Client: The target is a DUF7768 domain-containing protein from Candidatus Saccharibacteria. Its sequence, possibly one domain, is: MMTERQMRPQVQIESPFMASTRDGIAVRVVYLMNAMRHSMFERGEAPYASHIINTLVTDDTSALEREIGIEAGLVIGGKADYTAVYTDLGISSGMEHGIQRAEREGRPIVYRRLYNNALSLQELEALIRSTSPRPIEAIEALYGHILR

The starting minibinder is: MARVYKVRFEGKAYLILVVQNEDDPSKYFAIVAEVADEDFEKATSDSSYGFDGKIVGSDASLIEDYSEEQLRELVRRYE

Modelled complex:
Amino acid sequence: MMTERQMRPQVQIESPFMASTRDGIAVRVVYLMNAMRHSMFERGEAPYASHIINTLVTDDTSALEREIGIEAGLVIGGKADYTAVYTDLGISSGMEHGIQRAEREGRPIVYRRLYNNALSLQELEALIRSTSPRPIEAIEALYGHILR
Amino acid sequence: MARVYKVRFEGKAYLILVVQNEDDPSKYFAIVAEVADEDFEKATSDSSYGFDGKIVGSDASLIEDYSEEQLRELVRRYE
Repeated sequence: MMTERQMRPQVQIESPFMASTRDGIAVRVVYLMNAMRHSMFERGEAPYASHIINTLVTDDTSALEREIGIEAGLVIGGKADYTAVYTDLGISSGMEHGIQRAEREGRPIVYRRLYNNALSLQELEALIRSTSPRPIEAIEALYGHILR
Repeated sequence: MARVYKVRFEGKAYLILVVQNEDDPSKYFAIVAEVADEDFEKATSDSSYGFDGKIVGSDASLIEDYSEEQLRELVRRYE
């Protein structure tokens, strides 16, 4: 039993994930990793993002496994204390659906950015790559197959 | 692309986040939040931060650069 110690809030992370190139995927995964690090270490939160985990354990060519993975992510996301939307790369339709779901289910939403307003998209992507917490080649190898 | 603006209106402090629609780069979401003075003063183009906001617009008529009057109009939509 926790006595007086405050627990970390559970936070559903909304961030873009899909892209049309392997490099675009890698950039988005690095961005999500940095968003999760910001949540965990700067905001004192317990972040969760289903895509970064589910990609490692599901067969993305199986419609059934994709459906089950989506449902599992929604169950966990529904238990979050609030949703944090990381907006530097924009808001995708998948993120918009997550925002709408949080609203329907009464979860608070906060909007965040990690990088400078002045950057062009190209400069932003380069900065994201340069701040990768892991070798970008390894990230591409693990996630680059989920092209859209 | 995301940009943050700040504006004071009727004695209150607001942050406005304008975010590009990733699926349609010609469109933007506008997100408005009333914030405490401390958060308003800390908000800069070079720092990360969070706020509870409400989407008030997502159509192509929202421009990338806003005048102070345009920012105030977005705040009026926030209610």

What is the site like?

Consultant: It centres on the target's loop from T87 to S92 and strand from I109 to R113, with neighbouring helices and loops. All structures and outcomes here come from computed models of the complex, not measurements.

Client: The first candidate is A2Q+Q20E+I31M. Binder A2 rests against target T87, Q20 has a backbone hydrogen bond with target I91, and I31 meets target Y111. What happens?

Consultant: It is predicted to bind more weakly than the start, which remains the incumbent. No reliable placement emerges, so the cause is unclear.

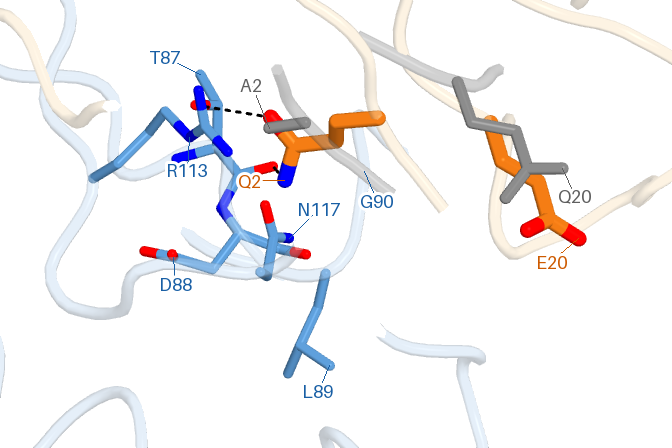
A2Q+Q20E near target T87, G90 and R113, with old side chains gray, new ones orange and target residues blue. Here and below, any dashes link polar atoms that lie close in one sampled model; a bond that most other predictions lack is treated as absent in the text.

Client: What about D23Y+I31Y+F51Y? D23 hydrogen-bonds to target S93, while I31's side chain and F51's backbone engage target Y111.

Consultant: Predicted affinity is lower, and the pose is uncertain. Tyrosine may fit poorly where a small carboxylate accepts hydrogen bonds, but that substitution isn't isolated.

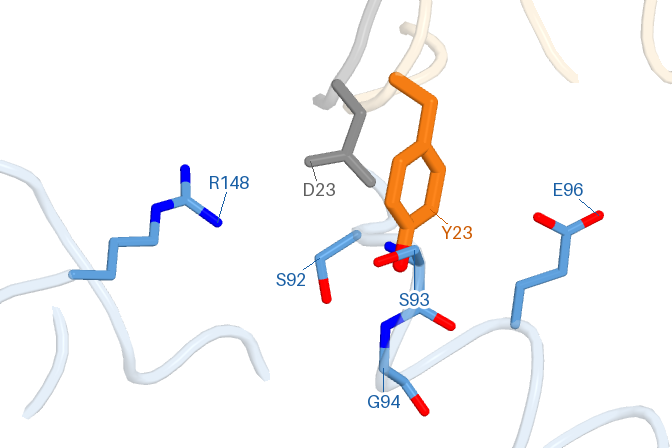
D23Y beside target S92, S93 and G94.

Client: And E22W+D46Q+F51M? E22 forms a salt bridge with target R28, D46 grazes target R113 and N116, and F51 pairs with target Y111's backbone.

Consultant: The combination is predicted to be harmful, with no dependable pose. Tryptophan cannot form that salt bridge, which is one possible cause.

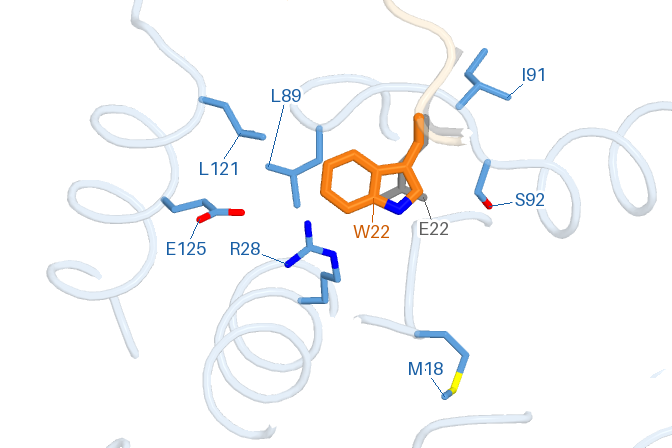
E22W near target R28, I91 and S92.

Client: In A2S+L17R+S45D, the original A2 and L17 lie against target T87, and S45's backbone bonds to target R113.

Consultant: This is expected to be a weaker binder. Its placement is unresolved, though polar replacements might spoil the packing around target T87.

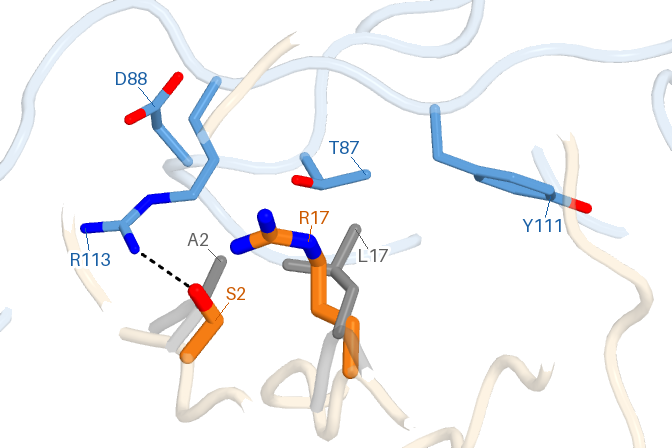
A2S+L17R near target T87, Y111 and R113.

Client: How about V4L+F51L+D52P? V4 sits against target R113, F51 has its backbone bond with target Y111, and D52 skims target I109 and V110.

Consultant: It is predicted to bind far more tightly and becomes the incumbent. L51 keeps the backbone bond, while L4 and P52 make only light contact. Binder Y49 gains a backbone bond with target R113, and binder I55 meets target Y111. The strands may pair better, though no single substitution can take the credit.

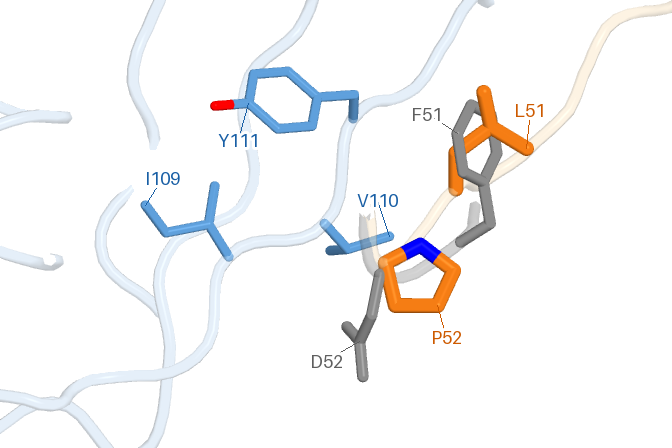
F51L+D52P alongside target I109, V110 and Y111.

Client: What does L17R do alone, replacing the leucine against target T87?

Consultant: It is predicted to be very damaging, leaving no trustworthy pose. A long, charged side chain probably suits this packing position poorly, especially near the target's arginines.

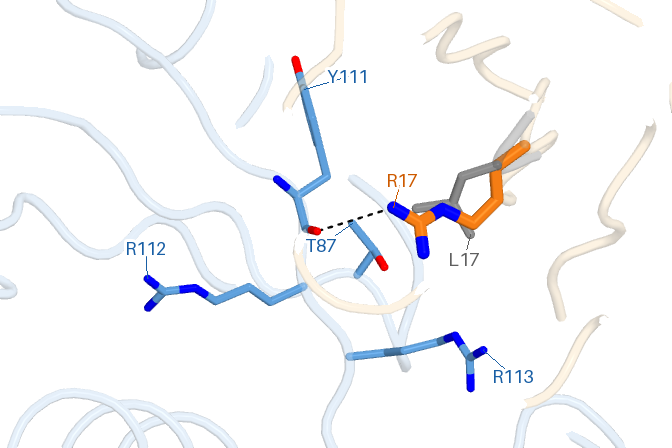
L17R near target T87, Y111, R112 and R113.

Client: Consider L4Q+F29T+I31W. L4 brushes target R113 and N117, F29 lies against target I91 and E96, and I31 touches target Y111.

Consultant: Predicted affinity is much lower. With the arrangement uncertain, I can only suggest that threonine leaves a gap or tryptophan crowds its neighbours.

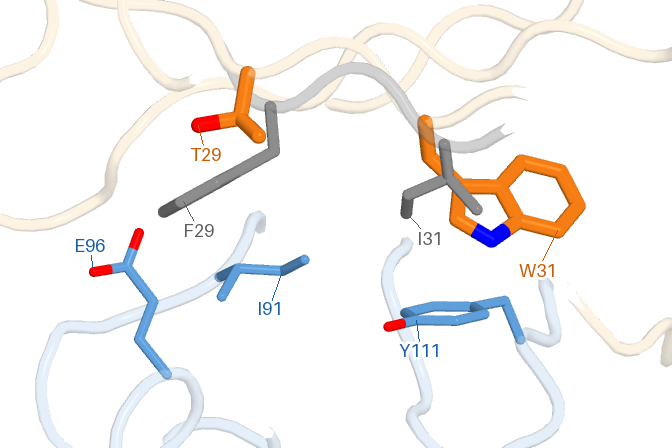
F29T+I31W near target I91, E96 and Y111.

Client: And S48N? In the incumbent, that serine rests on target L114.

Consultant: It is predicted to be helpful and is carried forward. N48 has no consistent target contact, and binder Y49 loses its backbone bond with target R113, so the contacts don't explain the gain.

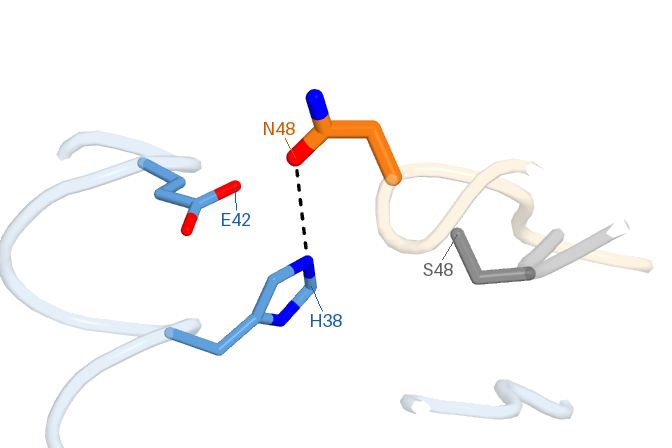
S48N near target H38 and E42.

Client: L62P changes a loop residue with no persistent target contact. Does it matter?

Consultant: It is predicted to be harmful. P62 also stays off the target, while binder D23 adds packing against target S93. Proline might strain the binder's loop, but the contacts offer no explanation.

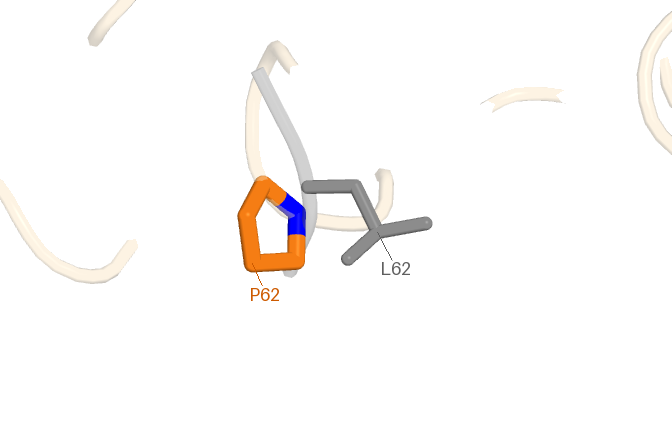
L62P, with no target residue close enough to draw.

Client: What of A2L+D23P+F29I? A2 contacts target T87 and R113, D23 bonds to target S93, and F29 covers target I91 and E96.

Consultant: It is expected to be a much weaker binder, without a credible pose. Proline cannot reproduce aspartate's side-chain hydrogen bonds, though either other substitution could contribute.

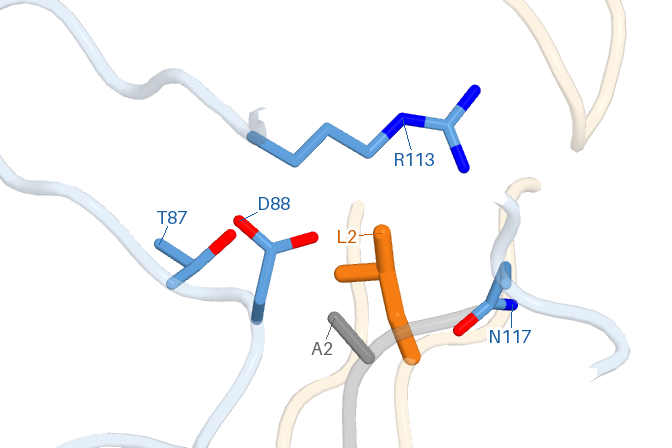
A2L near target T87, D88, R113 and N117.

Client: Take R3L+D46Q+S47Q. R3 hydrogen-bonds to the backbone of target N117 and L119, while D46 and S47 graze target R113.

Consultant: This is predicted to bind far more weakly. The glutamines still graze target R113, but L3 only brushes target N117, and binder M1 loses its backbone bond with target D88. Removing arginine's hydrogen-bond donors plausibly loosens this end of the binder.

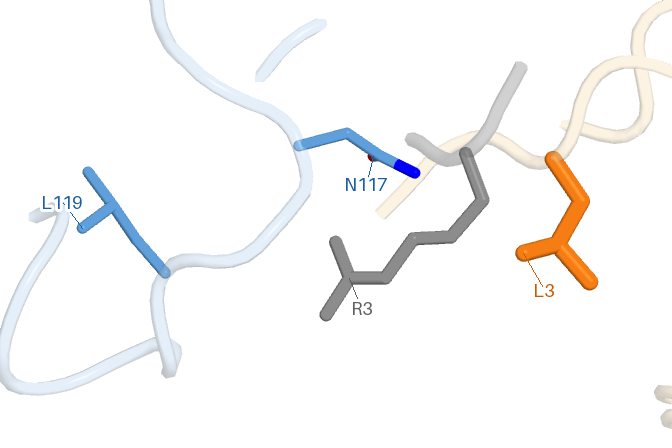
R3L beside target N117 and L119.

Client: And L4F+S47L+N48M? L4 lightly touches target R113 and N117, S47 skims target R113, and N48 has no regular partner.

Consultant: Together they are predicted to be very damaging. No convincing pose emerges to show why these hydrophobic replacements fare badly.

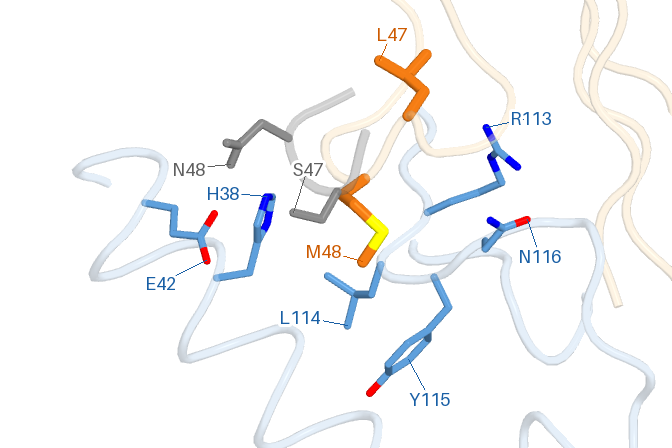
S47L+N48M near target H38, R113 and L114.

Client: How does D23E+G50S+K54R fare? D23 bonds to target S93, G50 skims target V110 through R112, and K54 has no lasting contact.

Consultant: Predicted affinity is higher, making this the incumbent. E23 keeps the hydrogen bonds and packs against target S92 and S93, S50 hydrogen-bonds to target R112, and R54 grazes target E103 and Y111. Binder L17 shifts from target T87 to Y111, while binder A2 loses its packing. Glutamate's reach and serine's hydroxyl may both help, but their effects aren't separated.

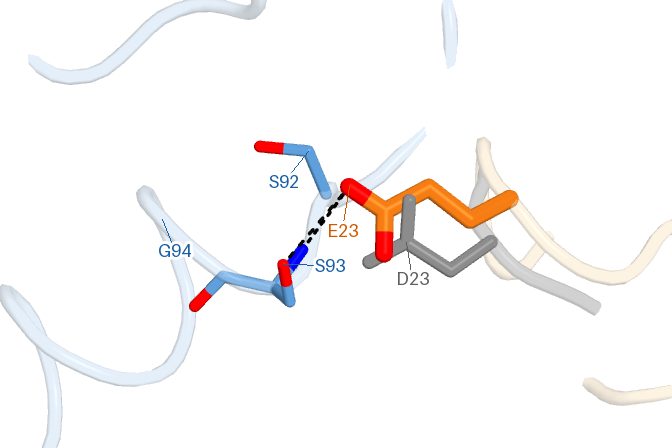
D23E beside target S92, S93 and G94.

Client: D59I replaces a loop aspartate that has no steady partner on the target. What follows?

Consultant: It is predicted to bind more weakly. I59 finds no partner either, so the contacts leave this unexplained. The loop may simply prefer a polar residue.

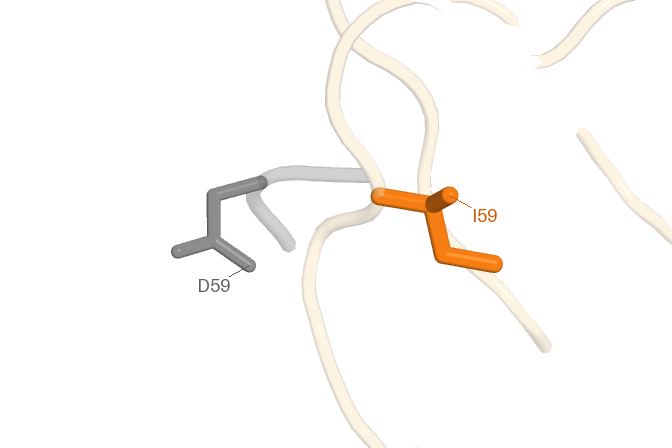
D59I, with no target residue within drawing range.

Client: What about R3E+L17T+R54Q? R3 bonds to target N117's backbone, L17 rests on target Y111, and R54 brushes target E103 and Y111.

Consultant: That is predicted to be very harmful. E3 scarcely reaches target N117, and T17 and Q54 lack stable contacts. Losing both a hydrogen-bond donor and hydrophobic packing is a likely reason.

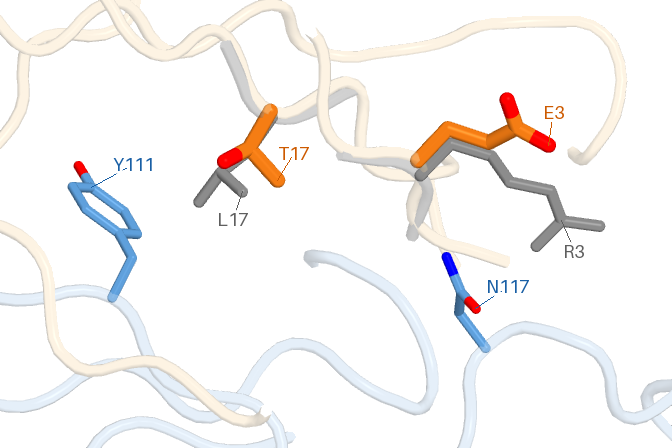
R3E+L17T near target Y111 and N117.

Client: And M1Y+A2E+R3F? M1 shares a backbone bond with target D88, A2 grazes target T87, R113 and N117, and R3 bonds to target N117.

Consultant: It is expected to be a weaker binder. E2 gains a salt bridge with target R113 and hydrogen bonds to target T87 and N117. However, the bonds from binder positions 1 and 3 disappear, as does L17's packing on target Y111. Those losses seem to outweigh the gains.

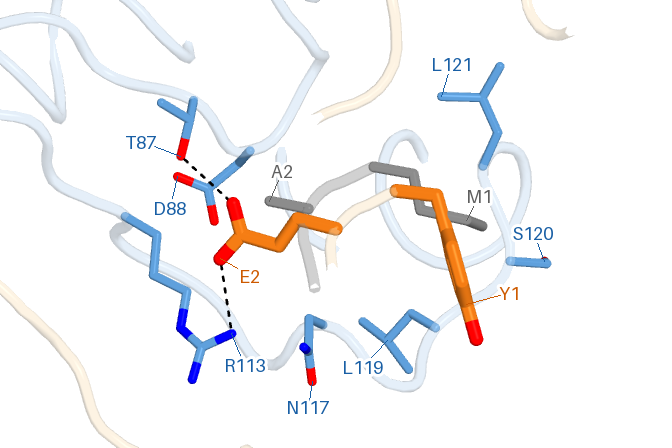
M1Y+A2E near target T87, D88, R113 and N117.

Client: In V19A+F29Y+S58E, V19 nestles against target T87, G90 and I91, F29 meets target I91 and E96, and S58 skims that same glutamate.

Consultant: Predicted affinity is lower. Y29 adds a hydrogen bond to target E96, but E58 brings a like charge close to it. A19 loses target G90, and binder Y49 loses contacts with target T87, Y111 and R112. Repulsion and thinner packing could each be responsible, despite added packing from binder A2 and R3.

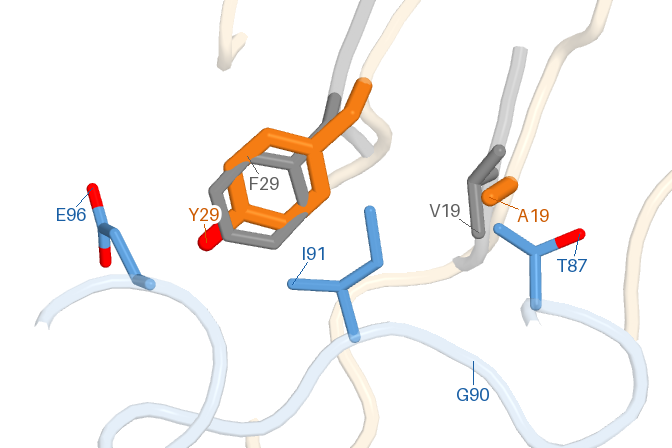
V19A+F29Y near target T87, G90, I91 and E96.

Client: Which design comes out best overall?

Consultant: The one carrying V4L+D23E+S48N+G50S+F51L+D52P+K54R, which is predicted to bind far more tightly than the start, with a confidently modelled interface: MARLYKVRFEGKAYLILVVQNEEDPSKYFAIVAEVADEDFEKATSDSNYSLPGRIVGSDASLIEDYSEEQLRELVRRYE

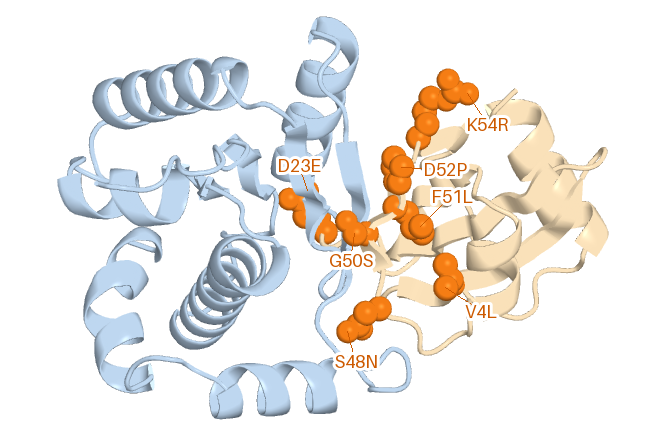
The final complex, with the target pale blue, the binder pale orange and side chains that differ from the start as orange spheres.

Client: So what does this target want from a binder?

Consultant: The predictions favor backbone pairing in two regions: binder Q20 and E22 with target I91, and binder L51 and G53 with target Y111 and I109. Around these, they favor hydrophobic side chains, with binder V19 and F29 on target I91, L17 and I31 on target Y111, and I55 on target I99. Binder Y49 lies along the target strand and hydrogen-bonds to target T87.

The favored polar groups are binder E22's acid facing target R28, E23's acid at target S93, S50's hydroxyl at target R112, and R3's donors toward target N117's backbone. Most support comes from combined substitutions, so individual contributions remain uncertain. N48 is favored over serine on its own, for no evident reason.

The predictions argue against arginine at binder position 17 and, less directly, against removing R3, shrinking V19 or F29, or placing an acid beside target E96. They also disfavor D59I and L62P, so even loops outside the interface need care.